User: The target is a RidA family protein. Where on it is the site for this nanobody?

Target sequence: MRQNIGGTSKWESVVGYSRAVRLGQQVFVAGTTATVEGEVVHVGDAAQQTRVILDIIGAALAQAGATLNDVVRTRIYVTDISRWEEVGRVHGEVFGEVRPATSMVQVAALIDPRLLVEIEADAVVPEQR

Starting nanobody: ELQLVESGGGLVQAGGSLTVSCAASGSIAGVVILGWSRQAPGKERELVAEIYSLGWTYYADTVKGRFTISRDNAKNTLYLQMNSLKPEDTAMYYCAAIVLEPGLHEYTAYWGQGTQVTVSG

In silico complex, binder last:
């Protein structure tokens, strides 16, 4: 059974996009940034942006019947790889025991130049949930 | 539909303590971050403290060590305990909730109407 999470905004229908998708035991969380009502929060602070992002990913997973403990993969997109430790330490605070398959790469730009970090996550929910 | 109502503001002497509260009612599903901001007369609203659903807290440098944010999930209530108050803490204090809304990279901030804290020195 397929379940689309995240709602019905005009931009979802125009772009063809969901916050998360659950298909069977698999949950795919879309790229997530530290943006609230179109405004970037914690501008200039990669660690705090990462905390906002992971909190949001956790909430999106919960709406799909999953948790951060079910995460098997994260992909981390940064605008300045030299700051990897700021982002990586926060990721480790959340995933230190779960230890998903993870990549972090520098990208030329994110959709708003004030964004320092974007993260997507994949989860696999145990069969009994 | 989410409603936030602050209370507990008032007049307090410098060096004193005060707790402000924020009761949330209506749809609380999707709330990811709760926080307090304040606005003094003639100044811009500034973030004071946040509490994340994962348990992290954040404090502005101007209040760190003096203020404590906490929440009671059973009562859907957010608290800000303010100790060692100074005249410069005088402001309208606003509760905010960041809610993950359906849509592309979207969440919405909901705000209360505020509660006045006045610190006399």
């Amino acid at each position: 059974m397929r379940q689309n999470i995240g709602g019905t905004s005009k931009w979802e229908s125009v772009v063809g996009y969901s916050r998360a998708v659950r298909l069977g035991q698999q949950v795919f969380v879309a790229g997530t940034t530290a943006t609230v009502e179109g405004e970037v929060v914690h501008v200039g602070d990669a660690a705090q942006q990462t905390r906002v992002i992971l909190d949001i990913i956790g909430a999106a997973l919960a709406q799909a019947g999953a948790t951060l403990n079910d995460v098997v993969r994260t992909r981390i997109y940064v605008t300045d790889i030299s700051r990897w430790e700021e982002v990586g330490r926060v990721h480790g605070e959340v995933f230190g025991e779960v230890r998903p398959a993870t990549s972090m790469v520098q990208v030329a730009a994110l959709i708003d130049p004030r964004l320092l970090v974007e993260i997507e996550a994949d989860a696999v929910v145990p069969e009994q949930r | 539909e989410l409603q936030l109502v602050e209370s507990g503001g008032g007049l307090v002497q410098a060096g004193g303590s005060l707790t402000v509260s924020c009761a949330a009612s209506g749809s609380i599903a999707g709330v990811v971050i709760l926080g307090w901001s304040r606005q003094a007369p003639g100044k811009e609203r500034e973030l004071v403290a946040e509490i994340y659903s994962l348990g992290w807290t954040y404090y502005a440098d101007t209040v760190k060590g003096r203020f404590t944010i906490s929440r009671d999930n059973a009562k859907n209530t957010l608290y800000l305990q303010m100790n060692s108050l100074k005249p410069e803490d005088t402001a309208m204090y606003y509760c905010a909730a960041i809610v993950l809304e359906p849509g592309l990279h979207e969440y919405t901030a909901y705000w209360g109407q505020g509660t006045q804290v006045t610190v006399s020195g």

Model: The site spans a helical face, including target Q48 to Q63, and neighbouring loops around the strand residue R19. Numbering runs sequentially along each chain, without an antibody scheme. All structures and effects on binding here are a prediction model's presumably reasonable guesses, not measurements.

User: The first trial makes L104Y and A109R in CDR3 of the starting design, which has no reliable pose to read contacts from. Is this a gain-of-affinity pair?

Model: Yes, predicted affinity improves, and this becomes the current lead. Y104 forms a backbone-to-backbone hydrogen bond with target G6 and rests on G7. R109 lies against target V36 and makes a backbone hydrogen bond to E37. Anchoring on both loops may help, but neither mutation can be credited alone.

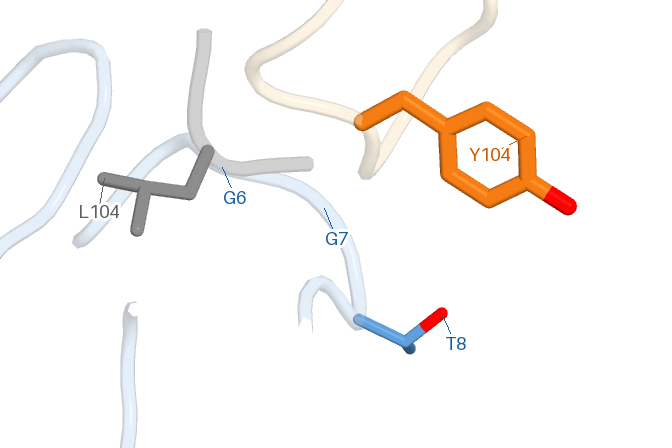
L104Y near target G6, G7 and T8, with the old binder overlaid on the new pose, the old side chain gray, the new orange and target residues blue. In every panel, a dashed line is a polar contact in that particular model; the discussion ignores those that don't recur across predictions.

User: In CDR3, G103 bonds to the backbone of target G7, and Y104 to that of G6. Is the G103E, Y104W variant predicted to bind more strongly?

Model: No, it appears comparable, so the lead stays. E103 only grazes target G6 and S9, W104 meets target Y17, and binder H105 loses its packing against target S9. The new aromatic contact may offset the lost bonds.

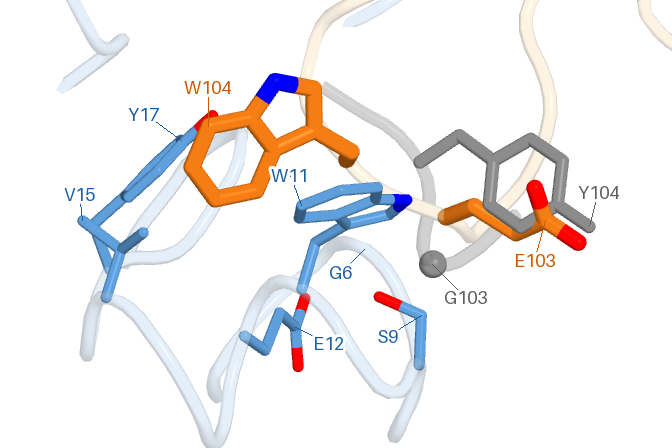
G103E and Y104W near target G6, S9 and Y17, with the old binder overlaid on the new pose.

User: I33 in CDR1 brushes target V52 and D55. L100 in CDR3 sits against target A59 and A60, with a backbone hydrogen bond to Q63. Weaker or stronger: the binder with I33L and L100E?

Model: Much weaker, by prediction, with no dependable pose. Placing a charge against alanines is a plausible cause, though I33L may contribute.

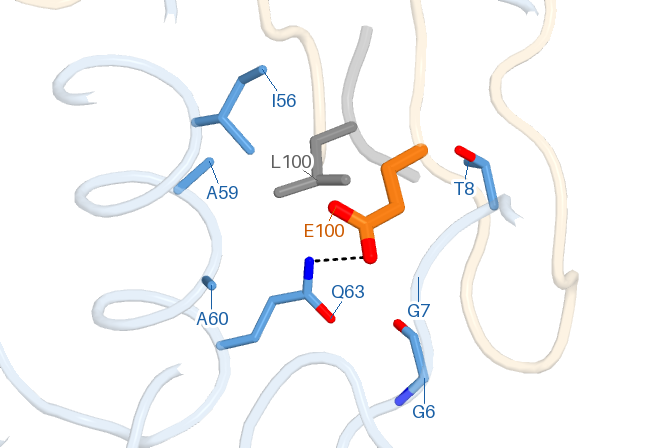
L100E near target A59, A60 and Q63.

User: S53 in CDR2 hydrogen-bonds to target D55 through both backbone and side chain. Does S53A bring stronger binding than the current lead's?

Model: No, modelled binding is about equal, and serine stays. A53 keeps the backbone bond, while binder W56 gains contact with target L54. The hydroxyl seems dispensable.

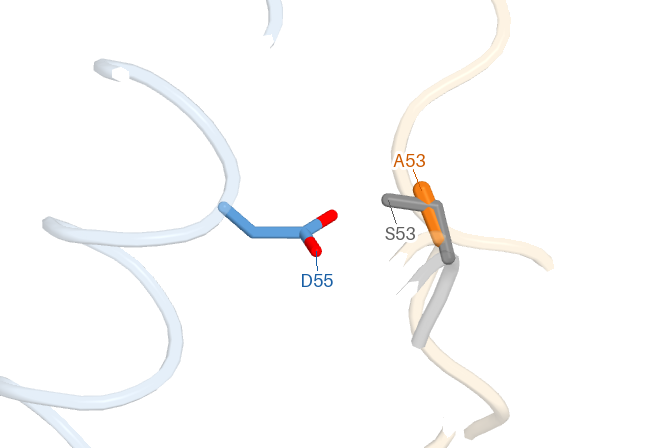
S53A beside target D55.

User: The binder's own L54, in CDR2, touches target D55 and L68 and makes a backbone hydrogen bond to D55. What consequence does L54T have?

Model: Predicted binding becomes far weaker, and the pose is uncertain. The shorter, more polar threonine probably cannot reach the hydrophobic target L68.

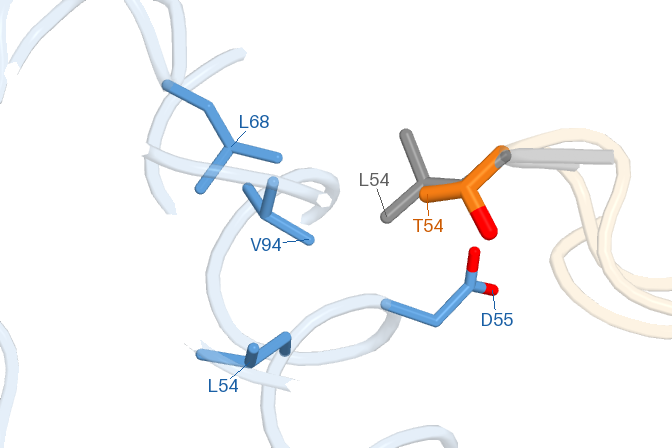
Binder L54T near target L54, D55, L68 and V94.

User: Y58 in CDR2 leans on target H42 and Q48. H105 in CDR3 contacts target S9, E12, Y17 and R19, hydrogen-bonding to E12 and Y17. Do Y58N and H105W together gain affinity?

Model: No, they sharply reduce predicted affinity, leaving no trustworthy pose. Asparagine may lose the ring's packing, or tryptophan may crowd the target loop; this trial cannot separate the two.

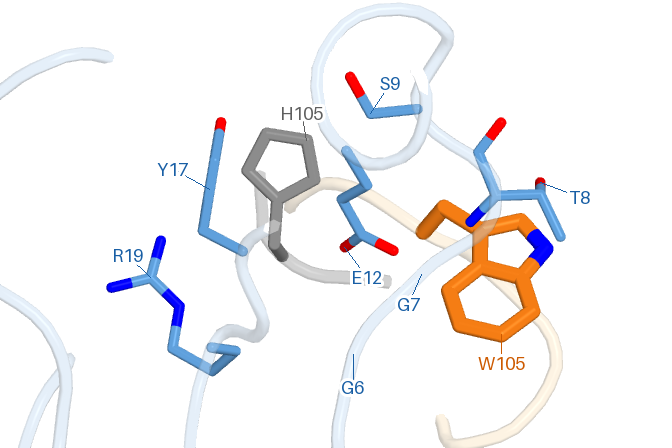
H105W overlaid on the earlier design's pose, near target S9, E12, Y17 and R19.

User: Back at S53, with its bonds to target D55, is the S53H variant predicted to bind more strongly?

Model: No, it appears to bind far more weakly and cannot be placed reliably. Since alanine is tolerated, the likely problem is histidine's bulk.

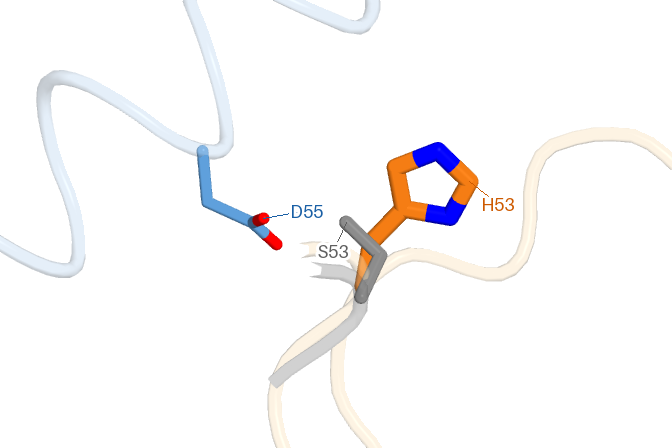
S53H beside target D55.

User: W56 in CDR2 lies against target R51, V90 and V94 and hydrogen-bonds to E93, while Y58 meets target H42 and Q48. Weaker or stronger with W56Y and Y58D?

Model: Far weaker in the prediction, without a settled pose. Tyrosine may cover the valines less well, and aspartate replaces an aromatic surface with a charge. Either could be responsible.

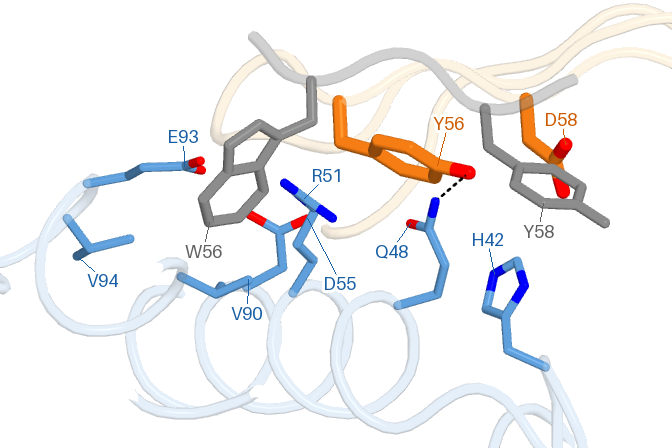
W56Y and Y58D near target H42, Q48, R51, V90, E93 and V94.

User: V32 in CDR1 touches target D55. Does V32R strengthen binding over the current lead?

Model: No, computed binding weakens greatly, and no clear pose emerges. A salt bridge to target D55 might look attractive, but arginine may simply not fit here.

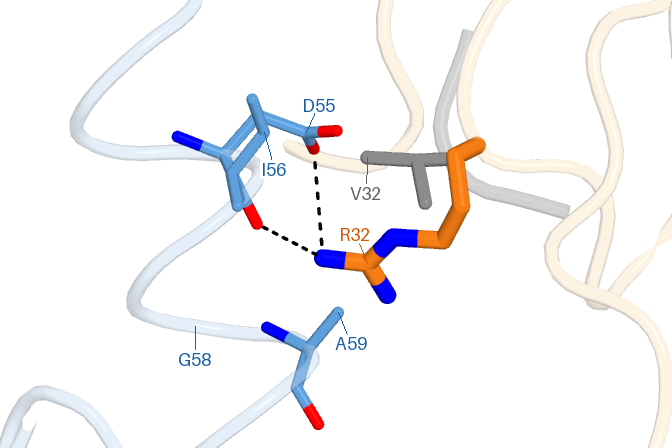
V32R near target D55, I56 and A59.

User: H105 sits among target S9, E12, Y17 and R19, bonding to E12 and Y17. What does H105M do to binding?

Model: Predicted binding becomes stronger, and M105 joins the current lead. It nestles against target G6, S9, E12, Y17 and S18, with a backbone hydrogen bond to R19. Binder Y107 also gains contact with target T35. A flexible, nonpolar chain may fit this loop well enough to outweigh histidine's hydrogen bonds.

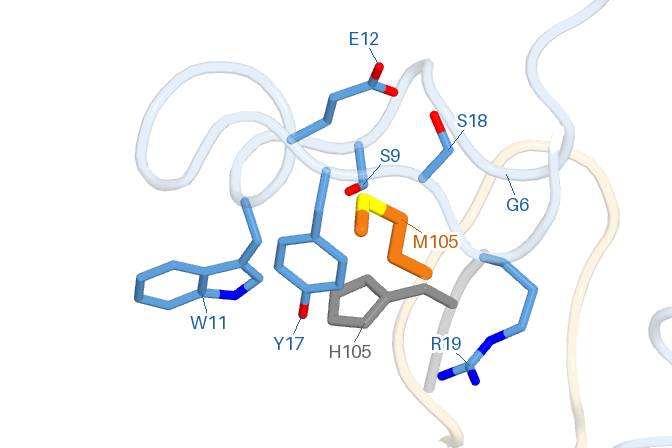
H105M among target G6, S9, E12, Y17, S18 and R19.

User: Y107 in CDR3 contacts target R19, T35, V36 and I56, hydrogen-bonds to R19 and pairs backbones with E37. Is Y107P a gain-of-affinity mutation?

Model: Yes, predicted affinity improves greatly, and it is carried forward. P107 retains only the backbone bond to target E37 and the contact with I56. Binder E106 gains a hydrogen bond to the target G38 backbone, while M105 leaves target G6. The contacts hardly explain so large a gain; proline may stiffen CDR3 in a suitable shape.

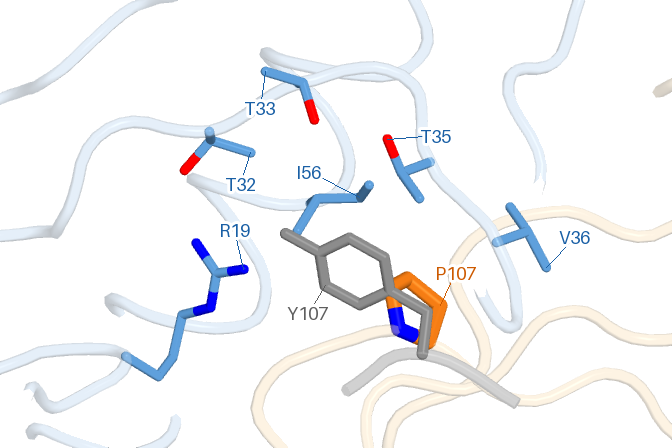
Y107P near target R19, T35, V36 and I56.

User: V32 touches target D55, and M105 now meets target G7, Y17, S18 and R19. Is the V32I, M105V variant predicted to bind more strongly?

Model: No, it appears comparable, and neither mutation is kept. I32 reaches target I56. V105 contacts target E12, Y17, S18 and R19, with backbone hydrogen bonds to E12 and R19. Binder G103 and E106 add bonds to target T8 and E37, respectively. Valine may fill methionine's nonpolar role, unless the mutations offset each other.

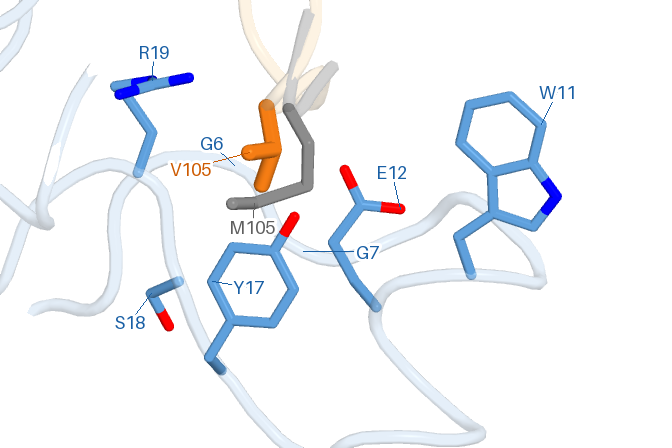
M105V among target E12, Y17, S18 and R19.

User: Weaker or stronger with V32I alone, replacing the valine against target D55?

Model: Neither, as modelled, so valine stays. I32 again shifts to target I56, suggesting room for a slightly larger nonpolar group. This also implies that M105V is roughly neutral.

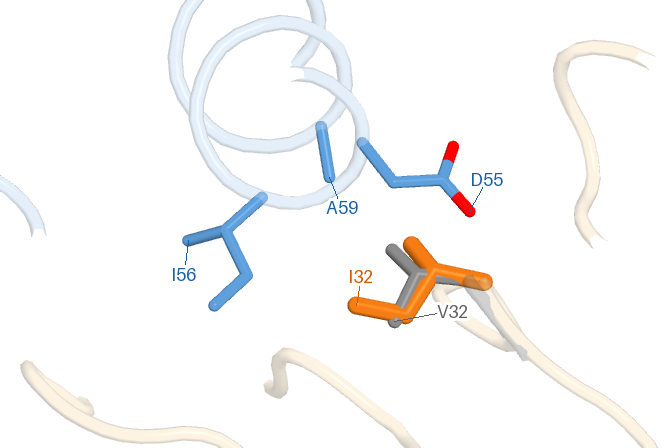
V32I near target D55, I56 and A59.

User: Y52 in CDR2 hydrogen-bonds to target H42 and Q48 and lies along R51, V52 and D55. Does Y52T bring stronger binding than the current lead's?

Model: No, predicted binding weakens greatly. T52 touches and bonds to target D55 alone, and binder S53 loses its backbone bond there. New contacts from binder V32, W56 and G103 do not compensate. Tyrosine's length probably lets it pack along the helix while reaching distant polar partners.

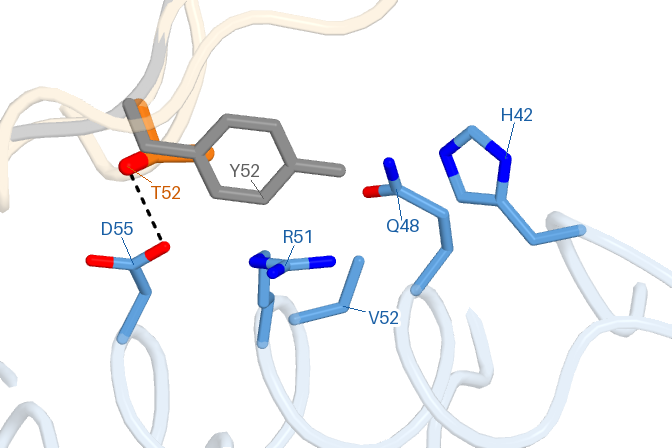
Y52T near target H42, Q48, R51, V52 and D55.

User: E106 in CDR3 rests on target T35 and bonds to the G38 backbone. What consequence does E106I have?

Model: Essentially none is predicted, and the lead stands. I106 keeps the target T35 contact without the G38 bond, and binder G103 gains a backbone bond to target T8. The charge seems unnecessary.

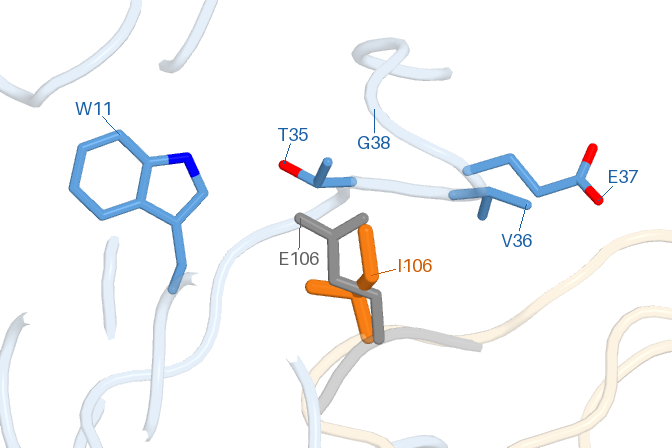
E106I near target T35, E37 and G38.

User: R109 lies against target V36, with a backbone hydrogen bond to E37. Is R109S a gain-of-affinity mutation?

Model: No, computed affinity is about unchanged, so arginine remains. S109 keeps the backbone bond and trades the target V36 contact for another hydrogen bond to E37. The backbone interaction may matter more than a positive charge.

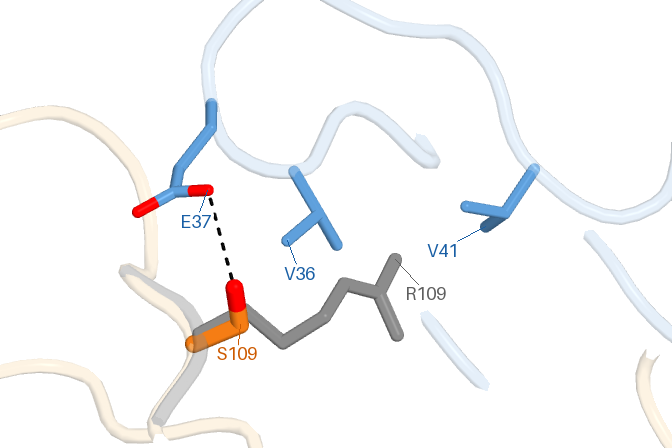
R109S near target V36, E37 and V41.

User: In the current lead, Y104 rests against target K10. Is the Y104S variant predicted to bind more strongly?

Model: No, it appears comparable and is not kept. S104 merely skims target G6 and R19, so the ring seems to add little in this design.

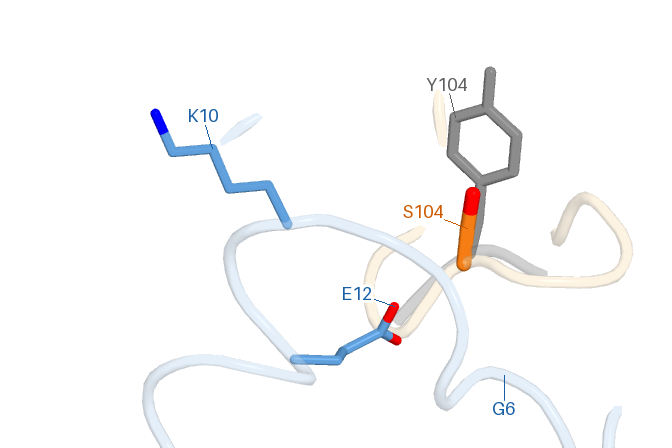
Y104S near target G6, K10 and E12.

User: E101 in CDR3 scarcely reaches target Q63. Weaker or stronger with E101S?

Model: Neither, by prediction, and the lead is unchanged. S101 is similarly marginal at target Q63, while binder V32 gains contact with target I56. Position 101 probably lies at the interface's edge.

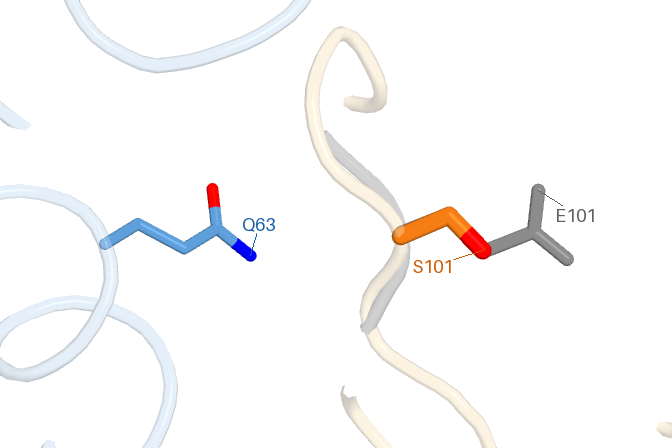
E101S beside target Q63.

User: Which design ranks best overall?

Model: The one carrying L104Y, H105M, Y107P and A109R, which has a confidently modelled interface and is predicted to bind far better than the start.

Its sequence: ELQLVESGGGLVQAGGSLTVSCAASGSIAGVVILGWSRQAPGKERELVAEIYSLGWTYYADTVKGRFTISRDNAKNTLYLQMNSLKPEDTAMYYCAAIVLEPGYMEPTRYWGQGTQVTVSG

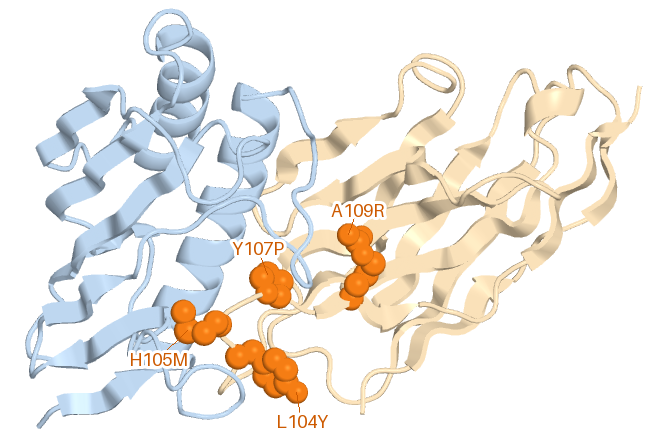
The whole final complex, with the target pale blue, the binder pale orange and side chains that differ from the start as orange spheres.

User: What does this target want from a binder?

Model: On the helical face, the predictions favor a CDR2 with tyrosine at 52, a small residue at 53 and leucine at 54, gathered around target D55. The binder's aromatic W56 and Y58 look worth keeping, as does the nonpolar L100, although their evidence comes from paired mutations.

In CDR3, they favor methionine or probably valine at 105, proline at 107, and backbone hydrogen bonds to target R19 and E37. Binder positions 101, 104, 106 and 109 appear more forgiving.

They argue against bulky replacements such as arginine at binder position 32 or histidine at 53, against shortening 52 or 54 to threonine and, less certainly, against an acidic side chain at 58 or 100.